Biochemist: The target is an XRE family transcriptional regulator from Enterobacterales: MEVFDFKKFWNGLTIKQREAFSQRTGYSQLYLSHQLRYAKRKPSLSKLNKLYDICIEFGADTTREQLINFFIR

The starting nanobody, numbered sequentially along the chain, is: EVQLQASGGGFVQPGGSLRLSCAASGYTRRRYSVGWFRQAPGKEREFVSAIGVSSSELTYYADSVKGRFTISRDNSKNTVYLQMNSLRAEDTATYYCAPARIGGGGDFRVDLQYWGQGTQVTVSS

Predicted structure:
């Protein structure tokens, strides 16, 4: 089972990319950095779908399932 | 990779409307946003609008076109449209469509150099 490393992806974003990512997802940078990057919170299904779309828009190489797996482990 | 071709340009009076089309030729893998960009003579190419990859189909607009332009996608025809209303002289440019993503500067960028031929839009009285 393949898991997308959202932590590594987030850590690789520039300051400008993190600002845009936060705006597009609706999550604060603090929430992304402190909660989601470490999988401490599991987004709802609708928020996961949006998160996936935004990840793809920022160049992530992932499937929807691989992203979900990051959060359900 | 995907090959995108812009079409539908023309001459129009201020306040008029045009609809541009961006169609893929050959096989298309939908892992990119599709973006519209324009270039007027003597100016840098600039971002106009983009439509996101999936079921959410998030849309993006430059401030200069927001409220006047509408981007949409017809997945059955593998075509993205840009409906341009309330056209102004400053909208005169060659319009291009290309695969795009959010670059390091936080703005949409062309993913690689797939700029195909553009379509000319001229707004003049």
């Amino acid at each position: 089972m393949e898991v997308f490393d959202f932590k590594k992806f987030w850590n690789g974003l520039t300051i400008k990319q993190r600002e845009a990512f936060s705006q597009r997802t609706g999550y604060s940078q603090l929430y992304l950095s402190h909660q989601l990057r470490y999988a401490k919170r599991k987004p709802s299904l609708s928020k996961l779908n949006k998160l996936y779309d935004i990840c793809i828009e920022f160049g992530a190489d992932t499937t929807r399932e691989q992203l979900i797996n990051f959060f359900i482990r | 990779e995907v090959q995108l071709q812009a079409s539908g340009g023309g001459f129009v009076q201020p306040g008029g409307s045009l609809r541009l089309s961006c169609a893929a030729s050959g096989y298309t893998r939908r892992r990119y946003s599709v973006g519209w960009f324009r270039q007027a003579p003597g100016k840098e190419r600039e971002f106009v609008s983009a439509i996101g990859v999936s079921s959410s189909e998030l849309t993006y607009y430059a401030d200069s076109v927001k409220g006047r332009f509408t981007i949409s996608r017809d997945n059955s025809k593998n075509t993205v449209y840009l409906q341009m209303n309330s056209l102004r002289a400053e909208d005169t440019a060659t319009y291009y469509c290309a695969p795009a993503r959010i670059g390091g500067g936080g703005d949409f960028r062309v993913d690689l150099q797939y700029w195909g031929q553009g379509t000319q839009v001229t707004v003049s009285s």

Structural biologist: All structures and binding changes here are computed, with nothing measured in a lab.

Biochemist: In the binder, CDR2's Thr59 has no steady contact, while CDR3's Ile102 packs against target Phe58 and hydrogen-bonds through its backbone to Gln17 and Glu57. What happens with Thr59Asp+Ile102Lys?

Structural biologist: Predicted binding weakens, with no reliable pose. Lysine may suit that greasy contact poorly, though either swap could be responsible.

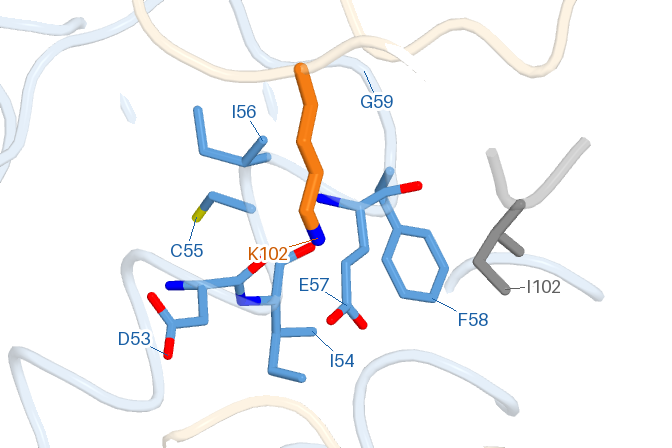
Ile102Lys overlaid on the starting pose near target Glu57 and Phe58, with old side chain gray, new orange and target blue. Each close-up shows one of several predicted models, with close polar atoms joined by dashes; only those that persist from model to model count as bonds in the text.

Biochemist: CDR2's Gly52 and Ser54 graze target Glu57 and Asp53, respectively. How would you categorise Gly52Lys+Ser54His?

Structural biologist: Affinity-reducing, by prediction. The placement becomes uncertain, perhaps because larger side chains crowd the target helix.

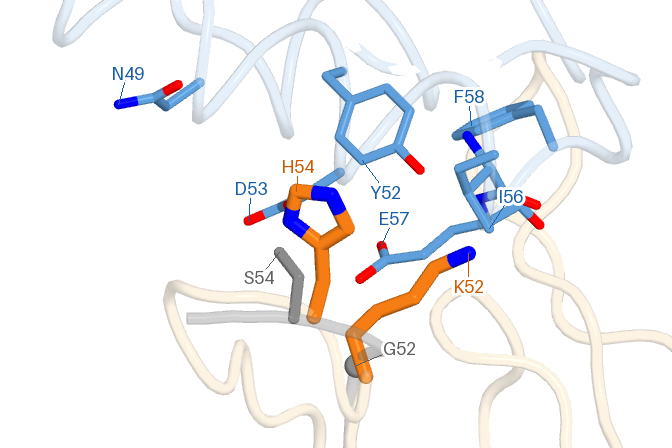
Gly52Lys+Ser54His overlaid on the starting pose near target Asp53 and Glu57.

Biochemist: CDR1's Ser33 brushes target Glu57, and the backbone of CDR3's Gly104 bonds to target Thr14. Does Ser33Thr+Gly104Pro weaken binding?

Structural biologist: No, predicted binding strengthens greatly, making this the parent sequence. Pro104 keeps the bond, and Thr33 also brushes target Ile56. Binder Arg31 gains a hydrogen bond to target Tyr52 and binder Phe108 settles against Glu57, while binder Tyr60 loses its bond to Arg24. Proline may stiffen the glycine-rich loop, but neither swap is isolated.

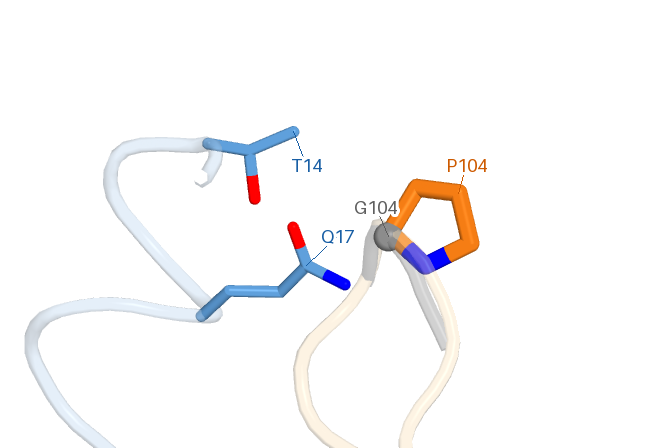
Gly104Pro beside target Thr14 and Gln17.

Biochemist: In CDR3, Arg101 skims target Glu57 and Gly59, and Phe108 rests on Glu57. Is Arg101Asn+Phe108Asp a gain-of-binding variant?

Structural biologist: No, a large loss is predicted, without a dependable pose. Removing a positive charge and adding a negative one near Glu57 plausibly hurts.

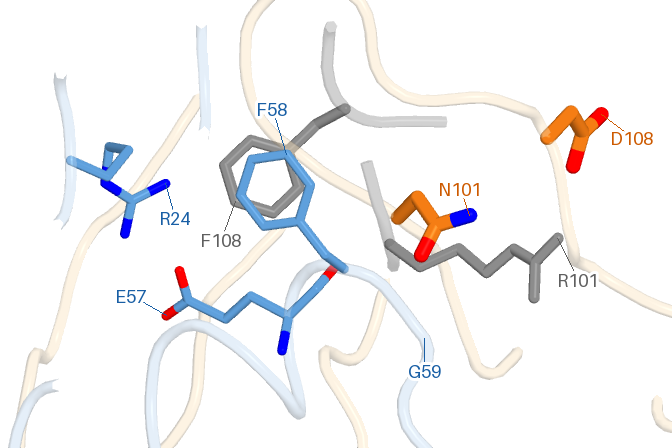
Arg101Asn+Phe108Asp near target Arg24, Glu57 and Gly59.

Biochemist: The backbones of binder Gly103 and Pro104 bond to target Gln17 and Thr14. True or false: Gly103Ala+Pro104Ser boosts affinity.

Structural biologist: False; predicted affinity falls sharply and the pose is uncertain. The turn may need glycine's unusual backbone angles, proline's rigidity, or both.

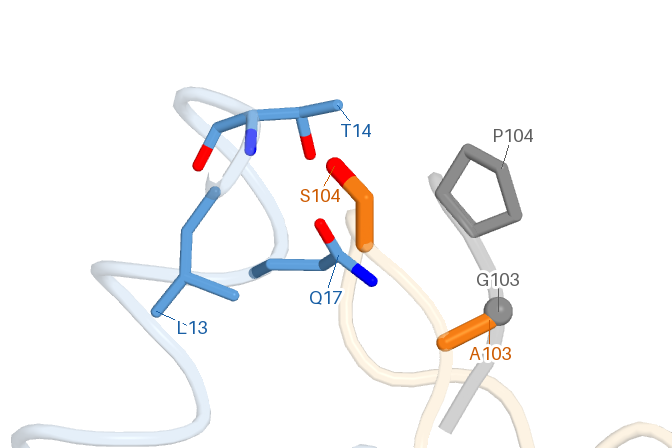
Gly103Ala+Pro104Ser overlaid on the parent pose near target Thr14 and Gln17.

Biochemist: Binder Ser54 now lacks a steady contact, while Pro104 holds target Thr14. What happens with Ser54Gln+Pro104Tyr?

Structural biologist: Modelled binding gets much weaker. Tyr104 keeps the bond and packs against Thr14, and Gln54 finds no partner. Binder Ser56 meets target Asp53, while Arg31 loses target Tyr52. These contacts don't explain so large a drop.

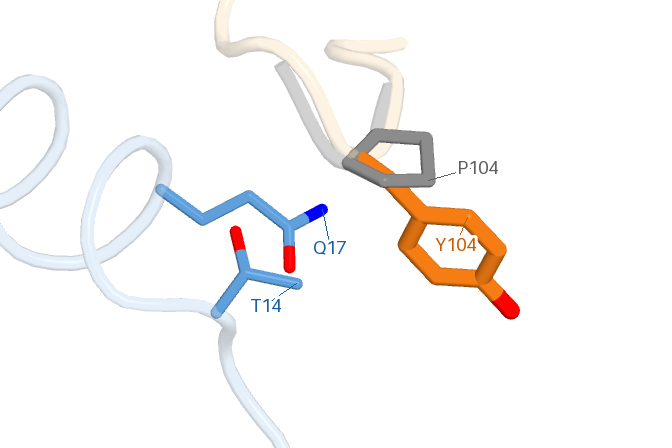
Pro104Tyr beside target Thr14 and Gln17.

Biochemist: With binder Ser54 unengaged and Phe108 on target Glu57, where does Ser54His+Phe108Glu fall?

Structural biologist: Strongly affinity-reducing in the prediction, with no settled pose. Trading a ring for an acid beside Glu57 could cause repulsion.

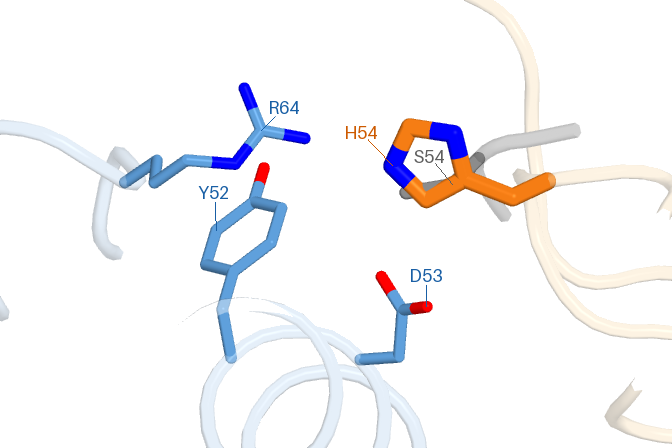
Ser54His overlaid on the parent pose near target Asp53 and Arg64.

Biochemist: CDR2's Val53 nestles against target Tyr52, Asp53 and Ile56, and binder Gly103 bonds to Gln17. Does Val53Arg+Gly103Ser weaken binding?

Structural biologist: Yes, severely, in a prediction lacking a trustworthy pose. Arginine may overfill valine's largely nonpolar seat, or serine may distort the turn.

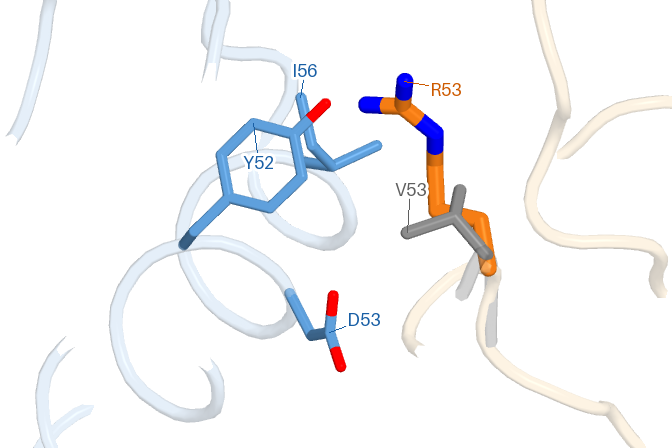
Val53Arg overlaid on the parent pose near target Tyr52, Asp53 and Ile56.

Biochemist: CDR1's Tyr32 grazes target Ile56. Binder Ile102 lies against target Arg24, Glu57 and Phe58, with both backbone bonds intact. Does Tyr32Arg+Ile102Leu gain binding?

Structural biologist: No, it is predicted to lose heavily, and no clear pose emerges. Leucine's different branching may fit poorly, or Tyr32 may support its own loop.

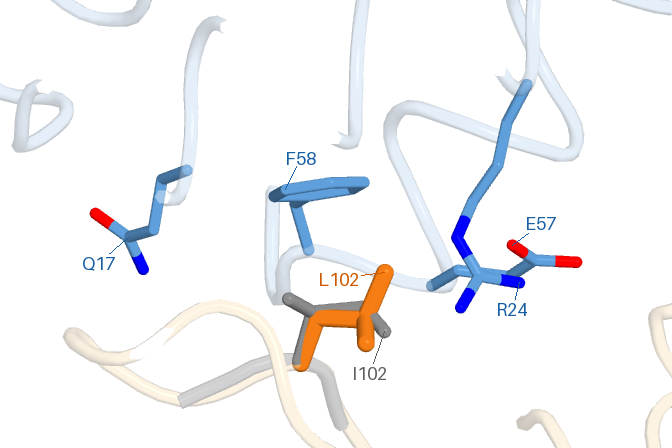
Ile102Leu among target Gln17, Arg24, Glu57 and Phe58.

Biochemist: Again from binder Ser54, without a partner, and Phe108, on target Glu57, true or false: Ser54Gly+Phe108Gln raises affinity.

Structural biologist: False; computed affinity drops steeply and the placement is unreliable. Glutamine is uncharged, so losing the ring may matter beyond any repulsion, though glycine could also loosen CDR2.

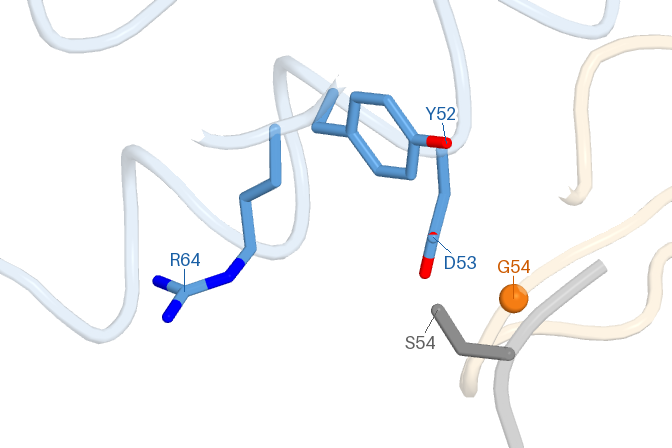
Ser54Gly near target Tyr52, Asp53 and Arg64.

Biochemist: Binder Arg101 skims target Glu57 and Gly59, and CDR3's Gly106 skims target Lys16, Ala20 and Arg24. What follows from Arg101His+Gly106Trp?

Structural biologist: Predicted binding becomes far weaker, with no convincing pose. Tryptophan may lack room against that helix.

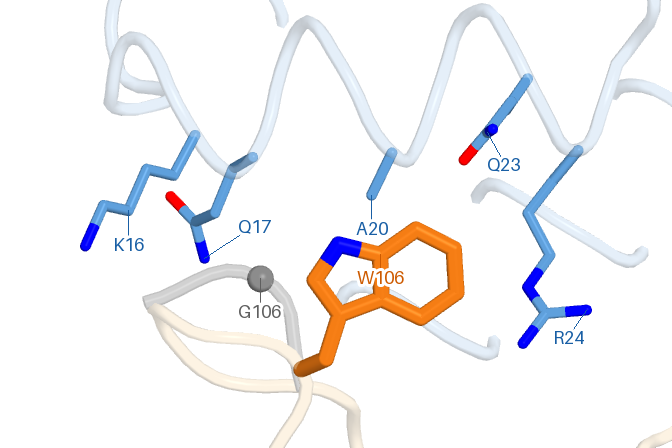
Gly106Trp near target Lys16, Ala20 and Arg24.

Biochemist: Binder Thr33 brushes target Ile56 and Glu57, and Phe108 leans on Glu57. Categorise Thr33Pro+Phe108Trp.

Structural biologist: Affinity-enhancing, as modelled, so it becomes the parent sequence. Pro33 packs against both residues and Trp108 stays on Glu57. Binder Arg30 gains a salt bridge to target Asp61, while Arg31 releases Tyr52 and Ile56. Fuller packing around Glu57 may account for the gain.

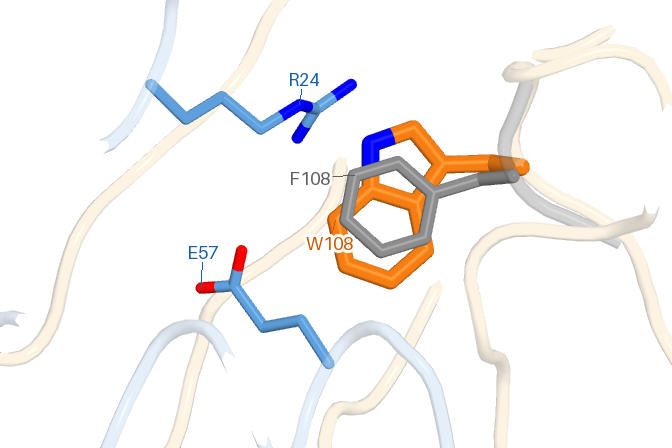
Phe108Trp beside target Arg24 and Glu57.

Biochemist: Binder Ile102 still touches target Arg24, Glu57 and Phe58, and CDR3's Gly105 grazes Lys16. Does Ile102Val+Gly105Asp weaken binding?

Structural biologist: No, predicted binding looks about the same, and the parent sequence stays. Val102 loses Arg24 but keeps the other packing and both backbone bonds, perhaps because it branches like isoleucine. Asp105 only grazes Lys16.

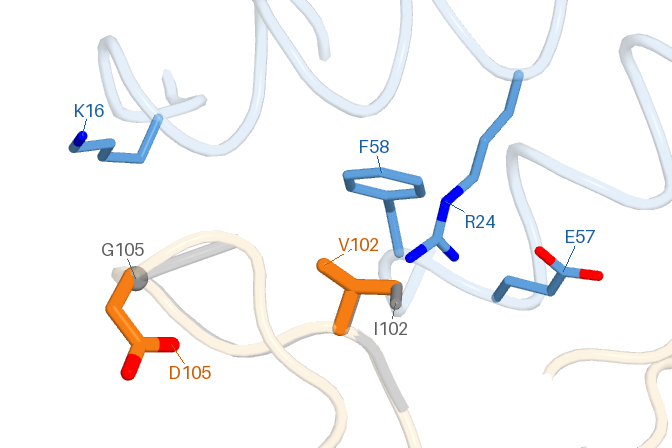
Ile102Val+Gly105Asp near target Lys16, Arg24, Glu57 and Phe58.

Biochemist: Binder Ser54 now hydrogen-bonds to target Asp53, and Pro104 to Thr14. Should Ser54Arg+Pro104Ile count as gaining binding?

Structural biologist: No, it loses a great deal in the prediction, leaving the pose doubtful. Serine's short bond and proline's constraint both go, and either could matter.

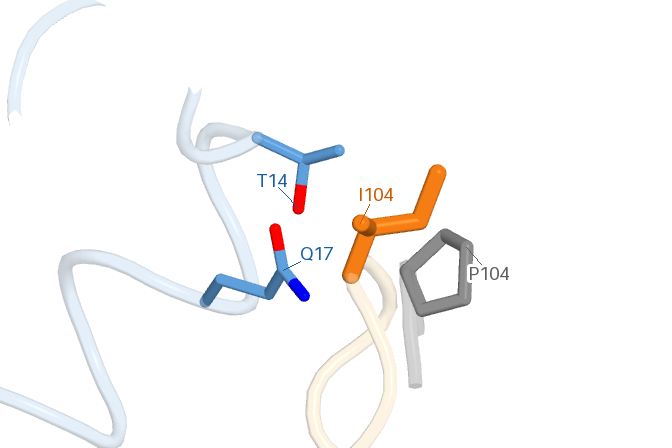
Pro104Ile overlaid on the parent pose near target Thr14 and Gln17.

Biochemist: Binder Arg101 rests on target Gly59, and Gly106 skims Lys16, Gln17, Ala20 and Arg24. True or false: Arg101Glu+Gly106Arg improves affinity.

Structural biologist: False; expected affinity plunges, with no firm placement. Each new charge probably faces its like on the target: glutamate near Glu57, arginine near Lys16 and Arg24.

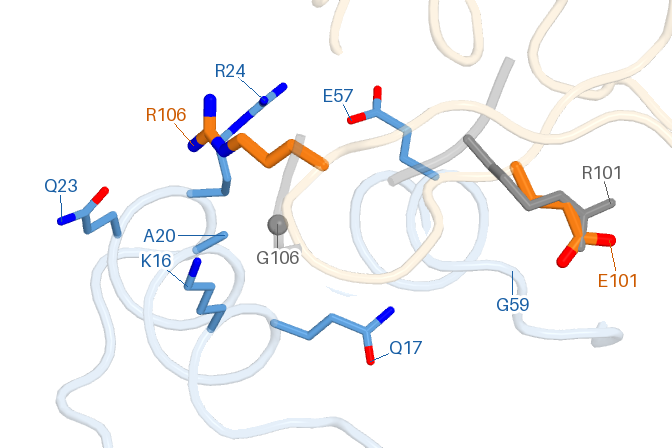
Arg101Glu+Gly106Arg near target Lys16, Arg24, Glu57 and Gly59.

Biochemist: CDR1's Arg30 pairs with target Asp61, and binder Ile102 sits against Arg24, Glu57 and Phe58. What does Arg30Asp+Ile102Ser do?

Structural biologist: Predicted binding weakens greatly. Asp30 has no steady partner. Ser102 keeps the backbone bonds and Phe58 contact and hydrogen-bonds to Arg24, while CDR2 gains contacts with target Lys50, Asp53 and Arg64. The lost salt bridge and reduced nonpolar bulk may outweigh those additions.

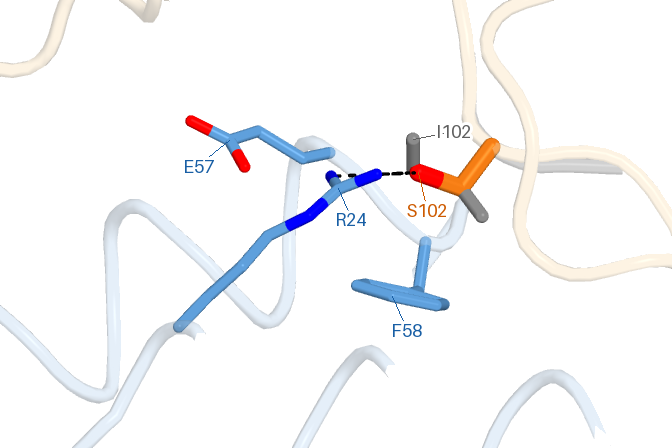
Ile102Ser among target Arg24, Glu57 and Phe58.

Biochemist: Binder Pro33 presses on target Ile56 and Glu57, and Gly105 brushes Lys16. How do you classify Pro33Thr+Gly105Asp?

Structural biologist: Affinity-enhancing, by prediction, and it becomes the parent sequence. Thr33 packs against Glu57, while Asp105 merely brushes Lys16. Binder Arg31 regains target Tyr52 and Ile56, and Arg30 trades its salt bridge for a hydrogen bond to target Gly59's backbone. Threonine may let CDR1 settle better, though aspartate's attraction to Lys16 could contribute.

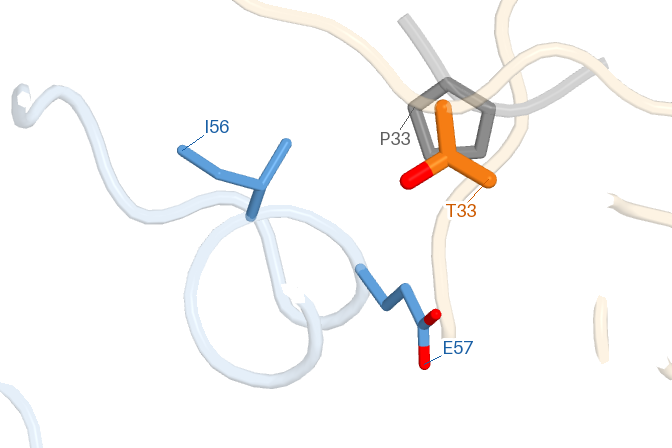
Pro33Thr beside target Ile56 and Glu57.

Biochemist: Binder Tyr32 grazes target Ile56, and Trp108 covers Arg24 and Glu57. Does Tyr32Lys+Trp108Asp weaken binding?

Structural biologist: Yes, the predicted loss is large and the pose unresolved. Two aromatic rings go, and an acid again probably lands beside Glu57.

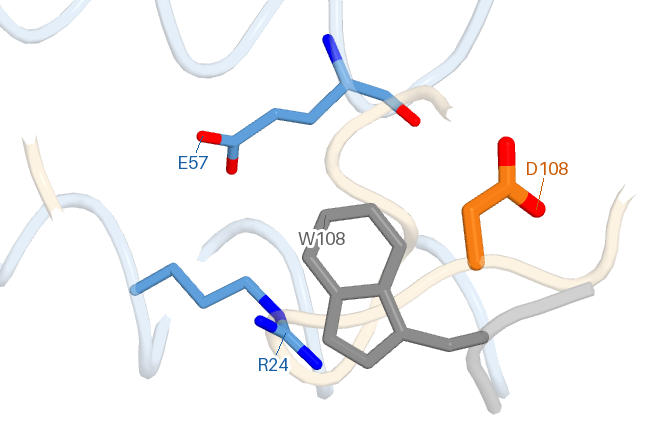
Trp108Asp overlaid on the parent pose near target Arg24 and Glu57.

Biochemist: Binder Arg101 skims target Glu57, Phe58 and Gly59, and Ile102 packs against Arg24 and Phe58. Is Arg101Gln+Ile102Val a gain-of-binding variant?

Structural biologist: No, it loses predicted binding. Gln101 rests on Gly59, and Val102 keeps Phe58 and the backbone bonds but loses Arg24. Valine was tolerated alongside Gly105Asp earlier, so I suspect the missing positive charge.

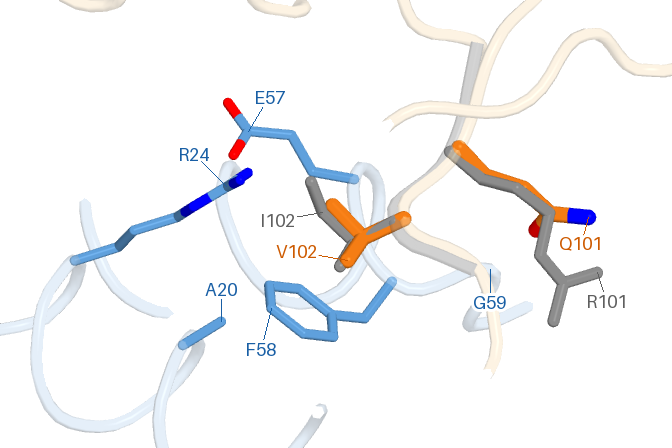
Arg101Gln+Ile102Val near target Arg24, Glu57, Phe58 and Gly59.

Biochemist: Which design comes out best?

Structural biologist: The one carrying Ser33Thr+Gly104Pro+Gly105Asp+Phe108Trp, with a confidently modelled interface and far better predicted binding than the start: EVQLQASGGGFVQPGGSLRLSCAASGYTRRRYTVGWFRQAPGKEREFVSAIGVSSSELTYYADSVKGRFTISRDNSKNTVYLQMNSLRAEDTATYYCAPARIGPDGDWRVDLQYWGQGTQVTVSS

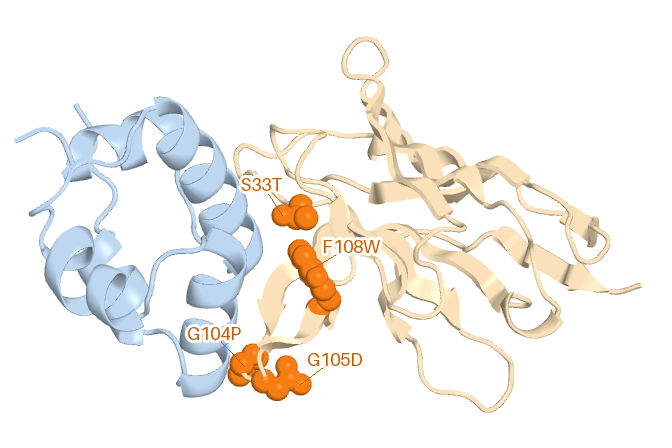
The final complex, target pale blue and binder pale orange, with changed side chains as orange spheres.

Biochemist: What does this target want from a binder?

Structural biologist: The predictions favor a CDR3 whose backbone at 102 to 104 bonds to target Glu57, Gln17 and Thr14. That suggests a branched nonpolar residue at 102, preferably isoleucine, against Phe58, followed by glycine and proline. An aromatic at binder 108 covers target Arg24 and Glu57, with binder Thr33 and Tyr60 also meeting Glu57.

In CDR2, they favor compact Val53 against target Tyr52 and Ile56, serines at 54 and 55 bonding to Asp53, and Leu58 against Lys50. In CDR1, Arg30 reaches target Gly59 and Asp61, and Arg31 reaches Tyr52 and Ile56.

They disfavor polar replacements at binder 108, bulk at 52, 54 or 106, and giving up Tyr32, Arg30 or Arg101. Since every swap comes paired with another, these single-position preferences remain inferences.